The starting design was an 85-residue minibinder that sat with helices 3 and 4 against FAD assembly factor SdhE from Granulosicoccus. All structures and binding effects here were computed, and none was tested experimentally.

Target: MNVEAEKLSKLRWRCRRGMRELDQAMRAYLDDHYVAASADEQALFEELQDLQDPDLFKLISGKAKEARYQIILDKMSFTLASRT

Starting design: SLNYSLEELKEMVKEMLIRLGIDPDEFFEEMEKIIKEGLKNGKRIREIKDKVFDFLLEKLGKELYKYVDIFADIYDQLVEIFKNQ

Backbone model:
Amino acid sequence: MNVEAEKLSKLRWRCRRGMRELDQAMRAYLDDHYVAASADEQALFEELQDLQDPDLFKLISGKAKEARYQIILDKMSFTLASRT
Amino acid sequence: SLNYSLEELKEMVKEMLIRLGIDPDEFFEEMEKIIKEGLKNGKRIREIKDKVFDFLLEKLGKELYKYVDIFADIYDQLVEIFKNQ
Repeated sequence: MNVEAEKLSKLRWRCRRGMRELDQAMRAYLDDHYVAASADEQALFEELQDLQDPDLFKLISGKAKEARYQIILDKMSFTLASRT
Repeated sequence: SLNYSLEELKEMVKEMLIRLGIDPDEFFEEMEKIIKEGLKNGKRIREIKDKVFDFLLEKLGKELYKYVDIFADIYDQLVEIFKNQ
């Protein structure tokens, strides 16, 4: 585990985007996948957090496709489905 | 999320602030100033949010890690208040 508590706290802070769908997806990934993910996947999640909310929403809702993020987007979808 | 009022949320962290030697009134005044100035100057919401996190980390150090969600709720309510002014 290479994740420091400060970094995890900042990522958790940044999950609060103000849209329920975005907040739920980001929190689900952070809670269930981020710490165990490879450093490359962790960097992709951090890049995803840097997107503007409209662009992030299109990816999370499936209205846009971006192959490089798909591993994270699939894990968000799986995690949210498993919690229901 | 939780339906606590801003005053209730501030109360949840007040004892910790005092224990760290921080005047709660001055602390929240400075936090609010960061948000107000960012909104007034047309800064993007994410840019303001990052500045507030830096302020919280500077003042609270590792204690912040226990209170991130409470401060996120405080932040969200303050932004809504000041966006409507």

Binder K49, V52, F53, L56, V68, A72 and Y75 surrounded target W13. Nearby, binder D50 formed a salt bridge with target R14, binder D69 with target R12, and binder D73 and D76 with target R16. Substitutions below always refer to the binder.

## Variant 1

D54E+V68Y+A72M+D76K mostly altered helix 4. D54 had grazed target K10, V68 had rested on target S9, R12 and W13, A72 on target W13 and R16, and D76 had paired with target R16. For predicted binding, this was a large step backward from the start. No reliable pose emerged; crowding around target W13 or a lysine facing target R16 may have contributed.

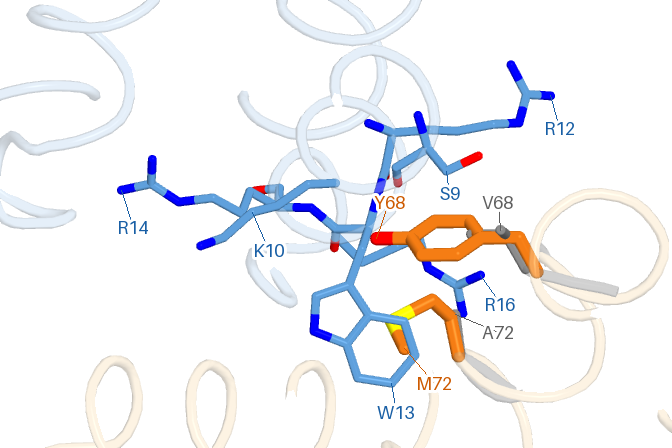
V68Y and A72M laid onto the starting pose near target R12, W13 and R16, with old side chains gray, new ones orange and target residues blue. In every panel, a dashed line is a polar contact in that particular model; the text goes by what most predictions agree on, which may be fewer bonds.

## Variant 2

I45K replaced a helix 3 residue with no consistent target contact. With it in place, the binder was predicted to outperform the start, and it became the running best. K45 formed a salt bridge with target D53, which probably outweighed a lost hydrogen bond between binder R46 and the backbone of target L51.

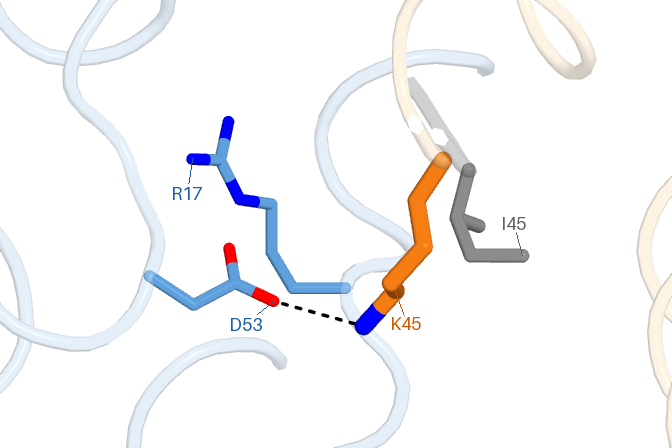
I45K beside target R17 and D53.

## Variant 3

K45I+K66E+A72R+Y75F reverted the partner of target D53 and changed noncontacting K66, plus A72 and Y75 on target W13. Afterward, the binder was expected to hold on far more loosely than the running best. It could not be placed reliably. Removing the salt bridge and putting arginine near target R16 were both plausible costs.

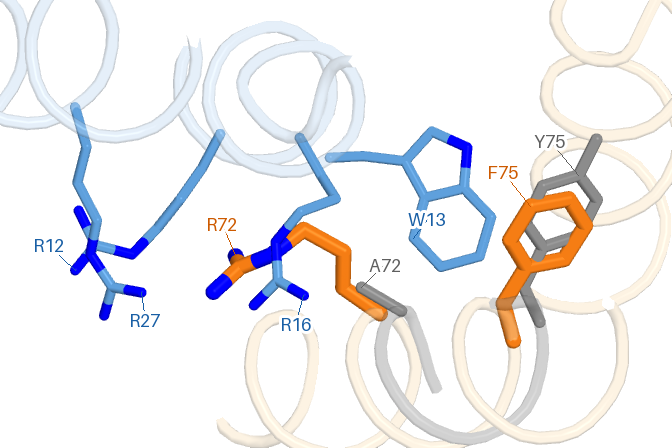
A72R and Y75F near target R12, W13 and R16.

## Variant 4

K49Y+L57V+K62Y+Y65W spanned both interface helices. K49 had hydrogen-bonded to target W13 and leaned on target R16, L57 had touched target E6, K62 had grazed target M1, and Y65 had covered target A5, E6 and S9. In modelled binding, this fell far behind the running best. Y49 kept the hydrogen bonds but lost target R16, while W65 traded its packing for a backbone hydrogen bond to target S9. Y62 reached target N2, apparently too little compensation.

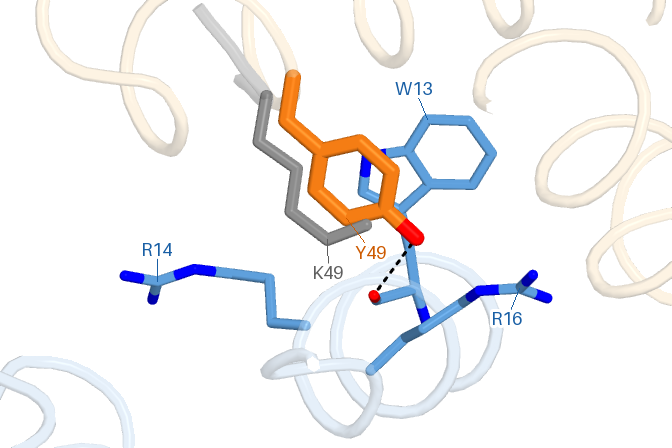
K49Y beside target W13, R14 and R16.

## Variant 5

R46N+K62F changed K62, at the fringe by target M1, and R46, which had paired with target D50 while lying near like-charged target R14. With both in place, the binder was predicted to underperform the running best badly. F62 settled against target M1, but N46 only brushed target Q49 and D50, and binder V68 lost target S9 and R12. The missing salt bridge and thinner packing may both have mattered.

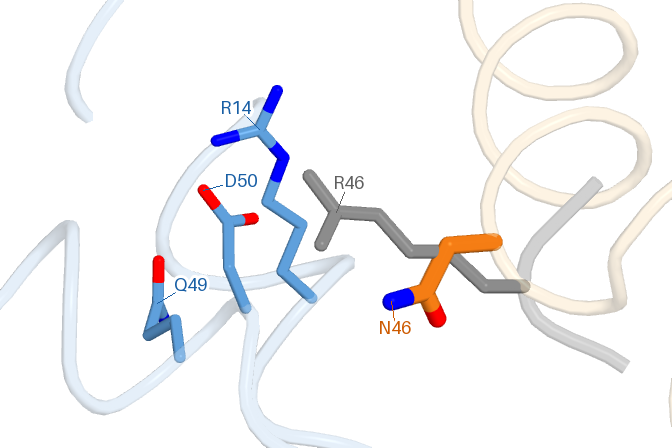
R46N near target R14, Q49 and D50.

## Variant 6

R46Y+V68F replaced the partner of target D50 and the valine on target S9, R12 and W13. The computed hold on the target was much looser than the running best's. Y46 hydrogen-bonded to target R17, and F68 stayed on target R12 and W13. Despite gains elsewhere, binder D69 lost its salt bridge to target R12 and binder Y65 left target A5 and E6, suggesting that helix 4 had been nudged aside.

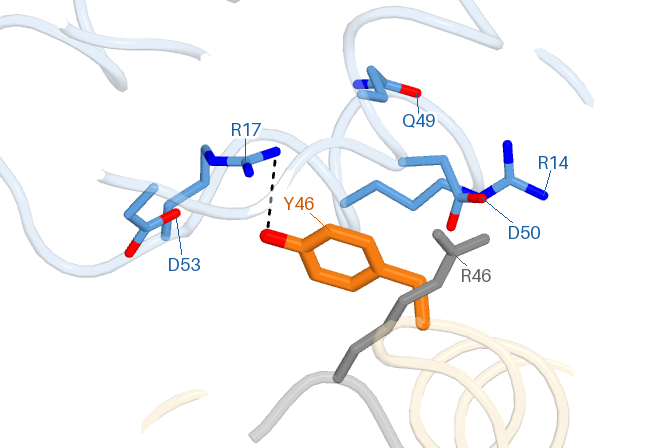
R46Y among target R14, R17 and D50.

## Variant 7

K45R+K62R+D69N+D73I changed peripheral K62 along with K45, D69 and D73, the respective partners of target D53, R12 and R16. For predicted binding, it was a major setback from the running best. There was no dependable pose, but neutralizing aspartates that faced arginines was a likely cause.

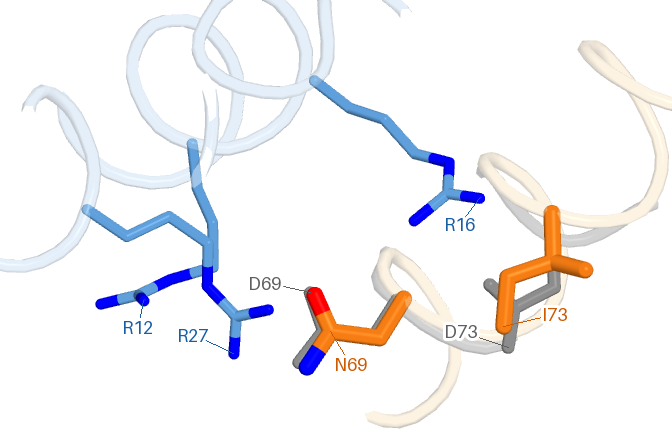
D69N and D73I near target R12, R16 and R27.

## Variant 8

K49V+F53L+D73Y+Y75R altered K49, F53 and Y75 around target W13, and D73 opposite target R16. So modified, the binder was computed to perform far below the running best. Its placement was uncertain. Smaller side chains may have uncovered the tryptophan, while target R16 lost an acidic partner.

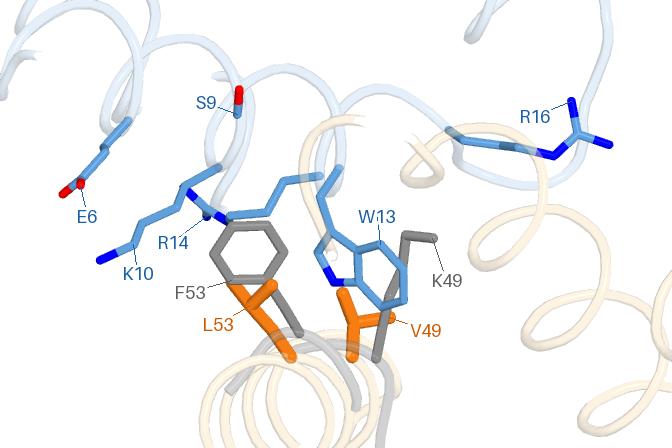
F53L and K49V near target S9, K10, W13 and R16.

## Variant 9

R46H+V68Q changed the arginine paired with target D50 and the valine beside target S9, R12 and W13. The binder was then predicted to hold on more loosely than the running best. H46 made no lasting contact, and Q68 hydrogen-bonded to target S9 but left target R12. The new polar contacts apparently did not repay those losses.

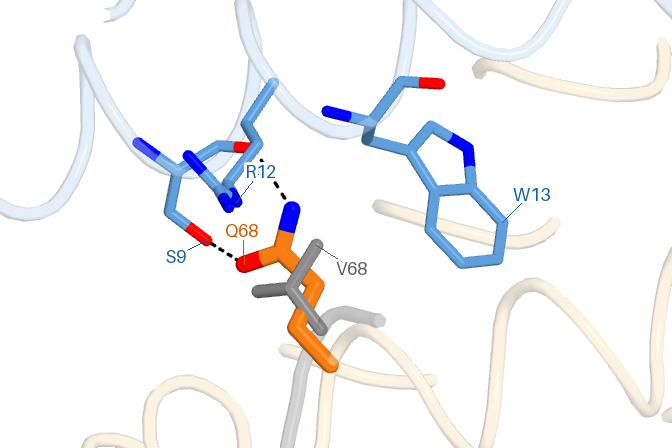
V68Q beside target S9, R12 and W13.

## Variant 10

K49M+F71Y replaced the lysine hydrogen-bonded to target W13 and a phenylalanine that scarcely reached it. In computed binding, this was a step back from the running best. Y71 remained marginal. M49 lay against target W13, R14 and R16 and kept its own backbone hydrogen bond, but lost the one to the target backbone, so lysine's amino group was probably missed.

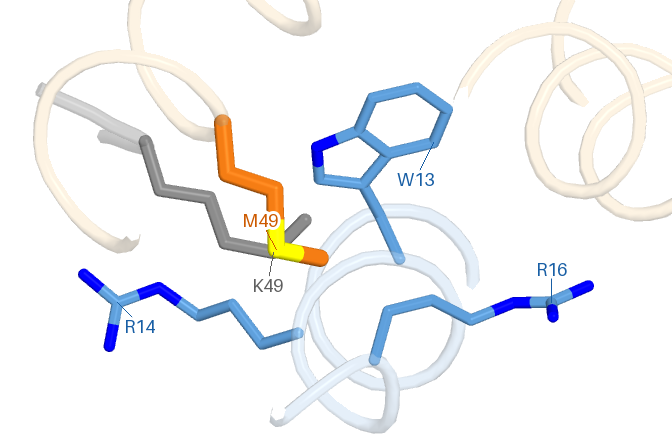
K49M beside target W13, R14 and R16.

## Variant 11

V52L+F53W enlarged neighbors on helix 3: V52 had touched target W13, and F53 target S9, K10 and W13. With the pair in place, the binder was predicted to outperform the running best, and both were carried forward. L52 and W53 kept the same partners, perhaps filling the space more fully. Binder K49 gained a hydrogen bond to the backbone of target R16, and binder Y65 one to target E6, although binder K45 lost its salt bridge and binder Y75 left target W13.

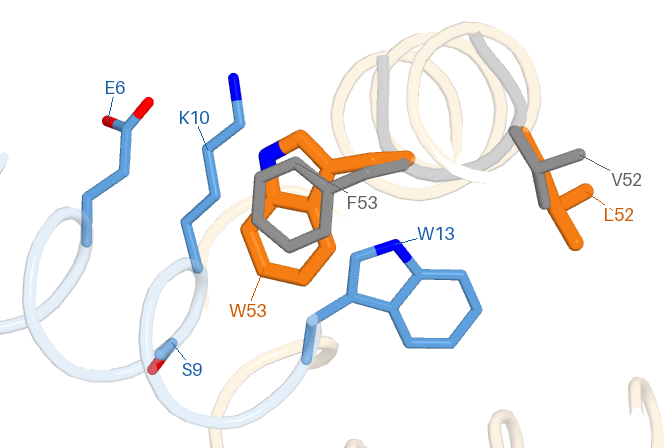
F53W and V52L beside target S9, K10 and W13.

## Variant 12

K45T+W53Y+L57E+D73E changed K45, by then hydrogen-bonded to the backbone of target R17, plus W53 on target W13, L57 on target E6 and D73 opposite target R16. The modelled grip was weaker than the running best's. Y53 still touched target K10 and W13, and E73 kept the salt bridge. Likely costs were T45 losing contact and E57 bringing negative charge close to target E6.

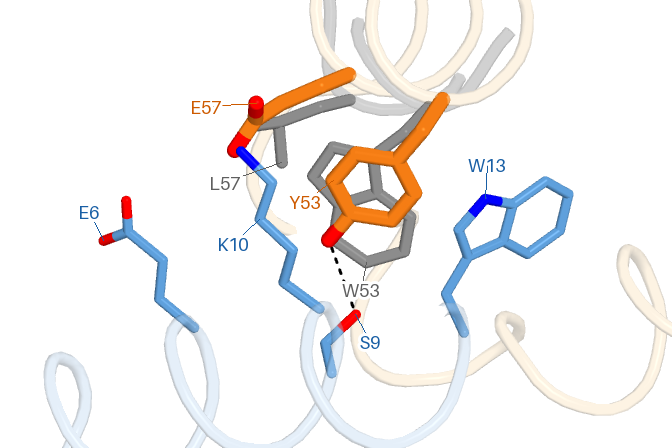
W53Y and L57E near target E6, S9, K10 and W13.

## Variant 13

K45E+R46M+W53R+A72L changed the partners of target R17 and D50, along with W53 and A72 flanking target W13. For predicted binding, this lost ground to the running best. R53 paired with target E6, M46 lay on target R14 and R17, and L72 kept alanine's partners. However, E45 found no steady partner and binder K49 lost its hydrogen bond to the backbone of target W13, possibly tipping the balance.

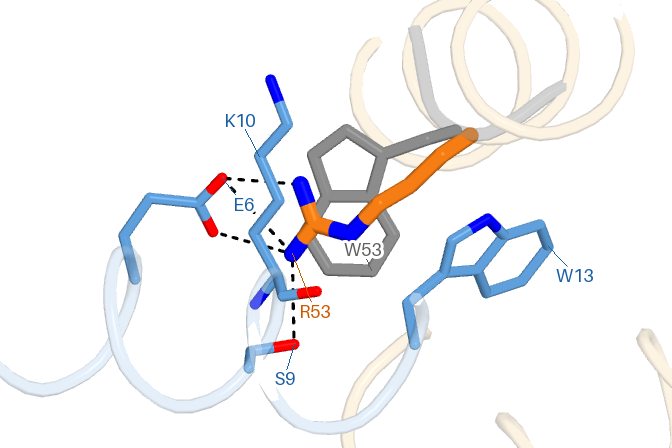
W53R near target E6, S9, K10 and W13.

## Variant 14

R44Q+D69Q replaced a loop arginine that skimmed target Q52 and an aspartate then paired with target R12 and R27. With these, the binder was expected to underperform the running best. Q44 stayed marginal, and Q69 only hydrogen-bonded to target R16, making the lost salt bridges the likelier cause.

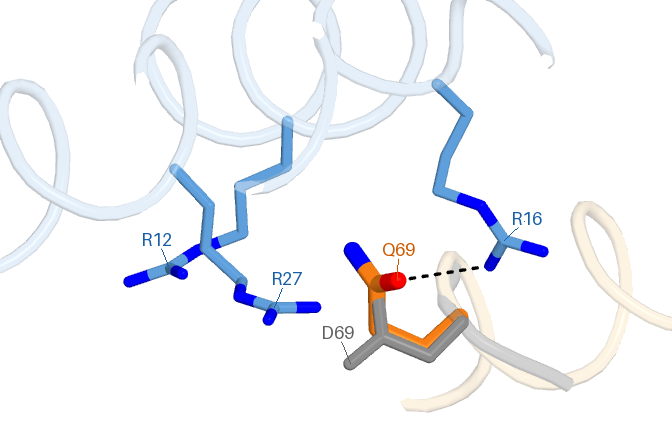
D69Q among target R12, R16 and R27.

## Variant 15

D69Q+D73Q neutralized the aspartates paired with target R12, R27 and R16. Afterward, the binder was predicted to hold on far more loosely than the running best. Q69 merely rested on target R12, and Q73 hardly reached target R16. Since the drop exceeded variant 14's, even with binder K45's salt bridge restored, the charge at binder position 73 probably mattered too.

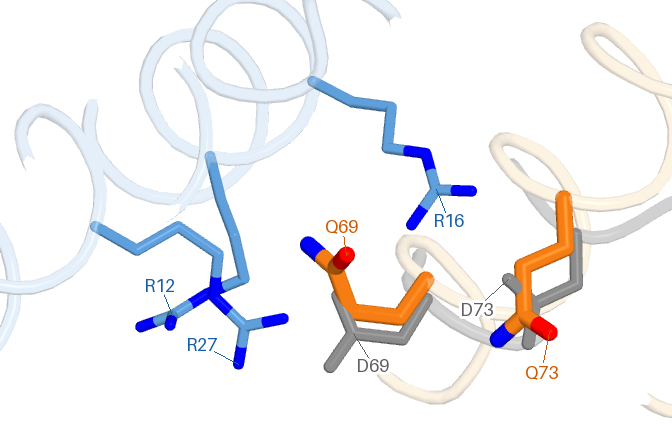
D69Q and D73Q among target R12, R16 and R27.

## Variant 16

K36R+R46N+A72Y+Q77H changed noncontacting K36 and Q77, R46 opposite target D50, and A72 on target W13 and R16. In predicted binding, it improved on the running best and replaced it.

Y72 extended the packing to target R17 and G18 and hydrogen-bonded to their backbone. N46 hydrogen-bonded to the backbone of target Q49 and D50, while R36 and H77 stayed out of contact. Binder K45 regained target D53, and target R16 swapped binder D76 for binder D69 as a partner. Tyrosine's reach into the loop was a plausible driver, though no variant isolated it. R46N had also appeared in the much poorer variant 5, so its value may have depended on context.

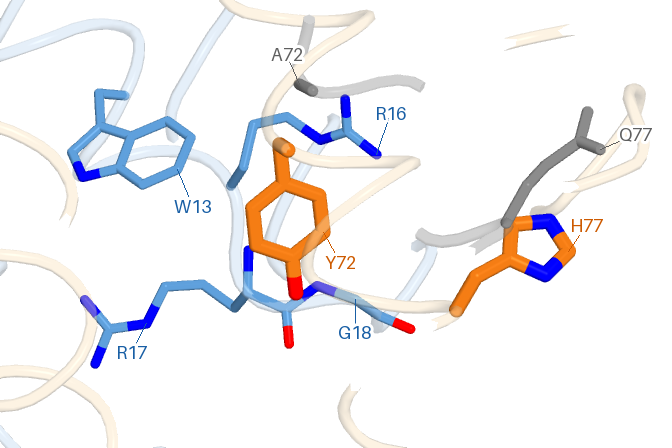
A72Y and Q77H with target W13, R16, R17 and G18.

## The overall best

Variant 16 was the overall best, carrying K36R+I45K+R46N+V52L+F53W+A72Y+Q77H. It was predicted to bind far better than the start, with a confidently modelled interface.

Final design: SLNYSLEELKEMVKEMLIRLGIDPDEFFEEMEKIIREGLKNGKRKNEIKDKLWDFLLEKLGKELYKYVDIFYDIYDHLVEIFKNQ

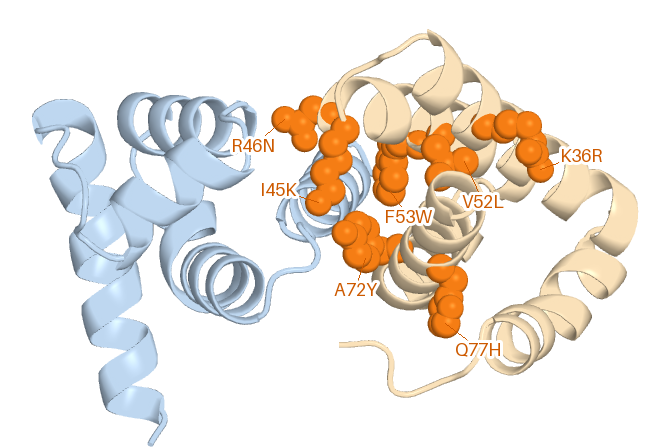
The final complex, with the target pale blue, the binder pale orange and side chains that differ from the start as orange spheres.

The predictions favored a snug enclosure of target W13 by binder L52, W53, L56, V68 and Y72, with binder L57 and Y65 covering the helix around target E6. They favored acids at binder positions 69 and 73 facing target R12 and R16, and lysine at binder position 45 facing target D53. Binder N46, K49 and Y72 supplied side chains able to hydrogen-bond to the target backbone.

The things to avoid, all inferred from combined substitutions, were neutralizing those acids, replacing binder K49, enlarging binder V68 and placing an acid beside target E6. Bulk alone did not appear sufficient at binder position 72: methionine, arginine and leucine all occurred in poorer variants, whereas the favored design had a tyrosine that both lay against the target loop and hydrogen-bonded to it.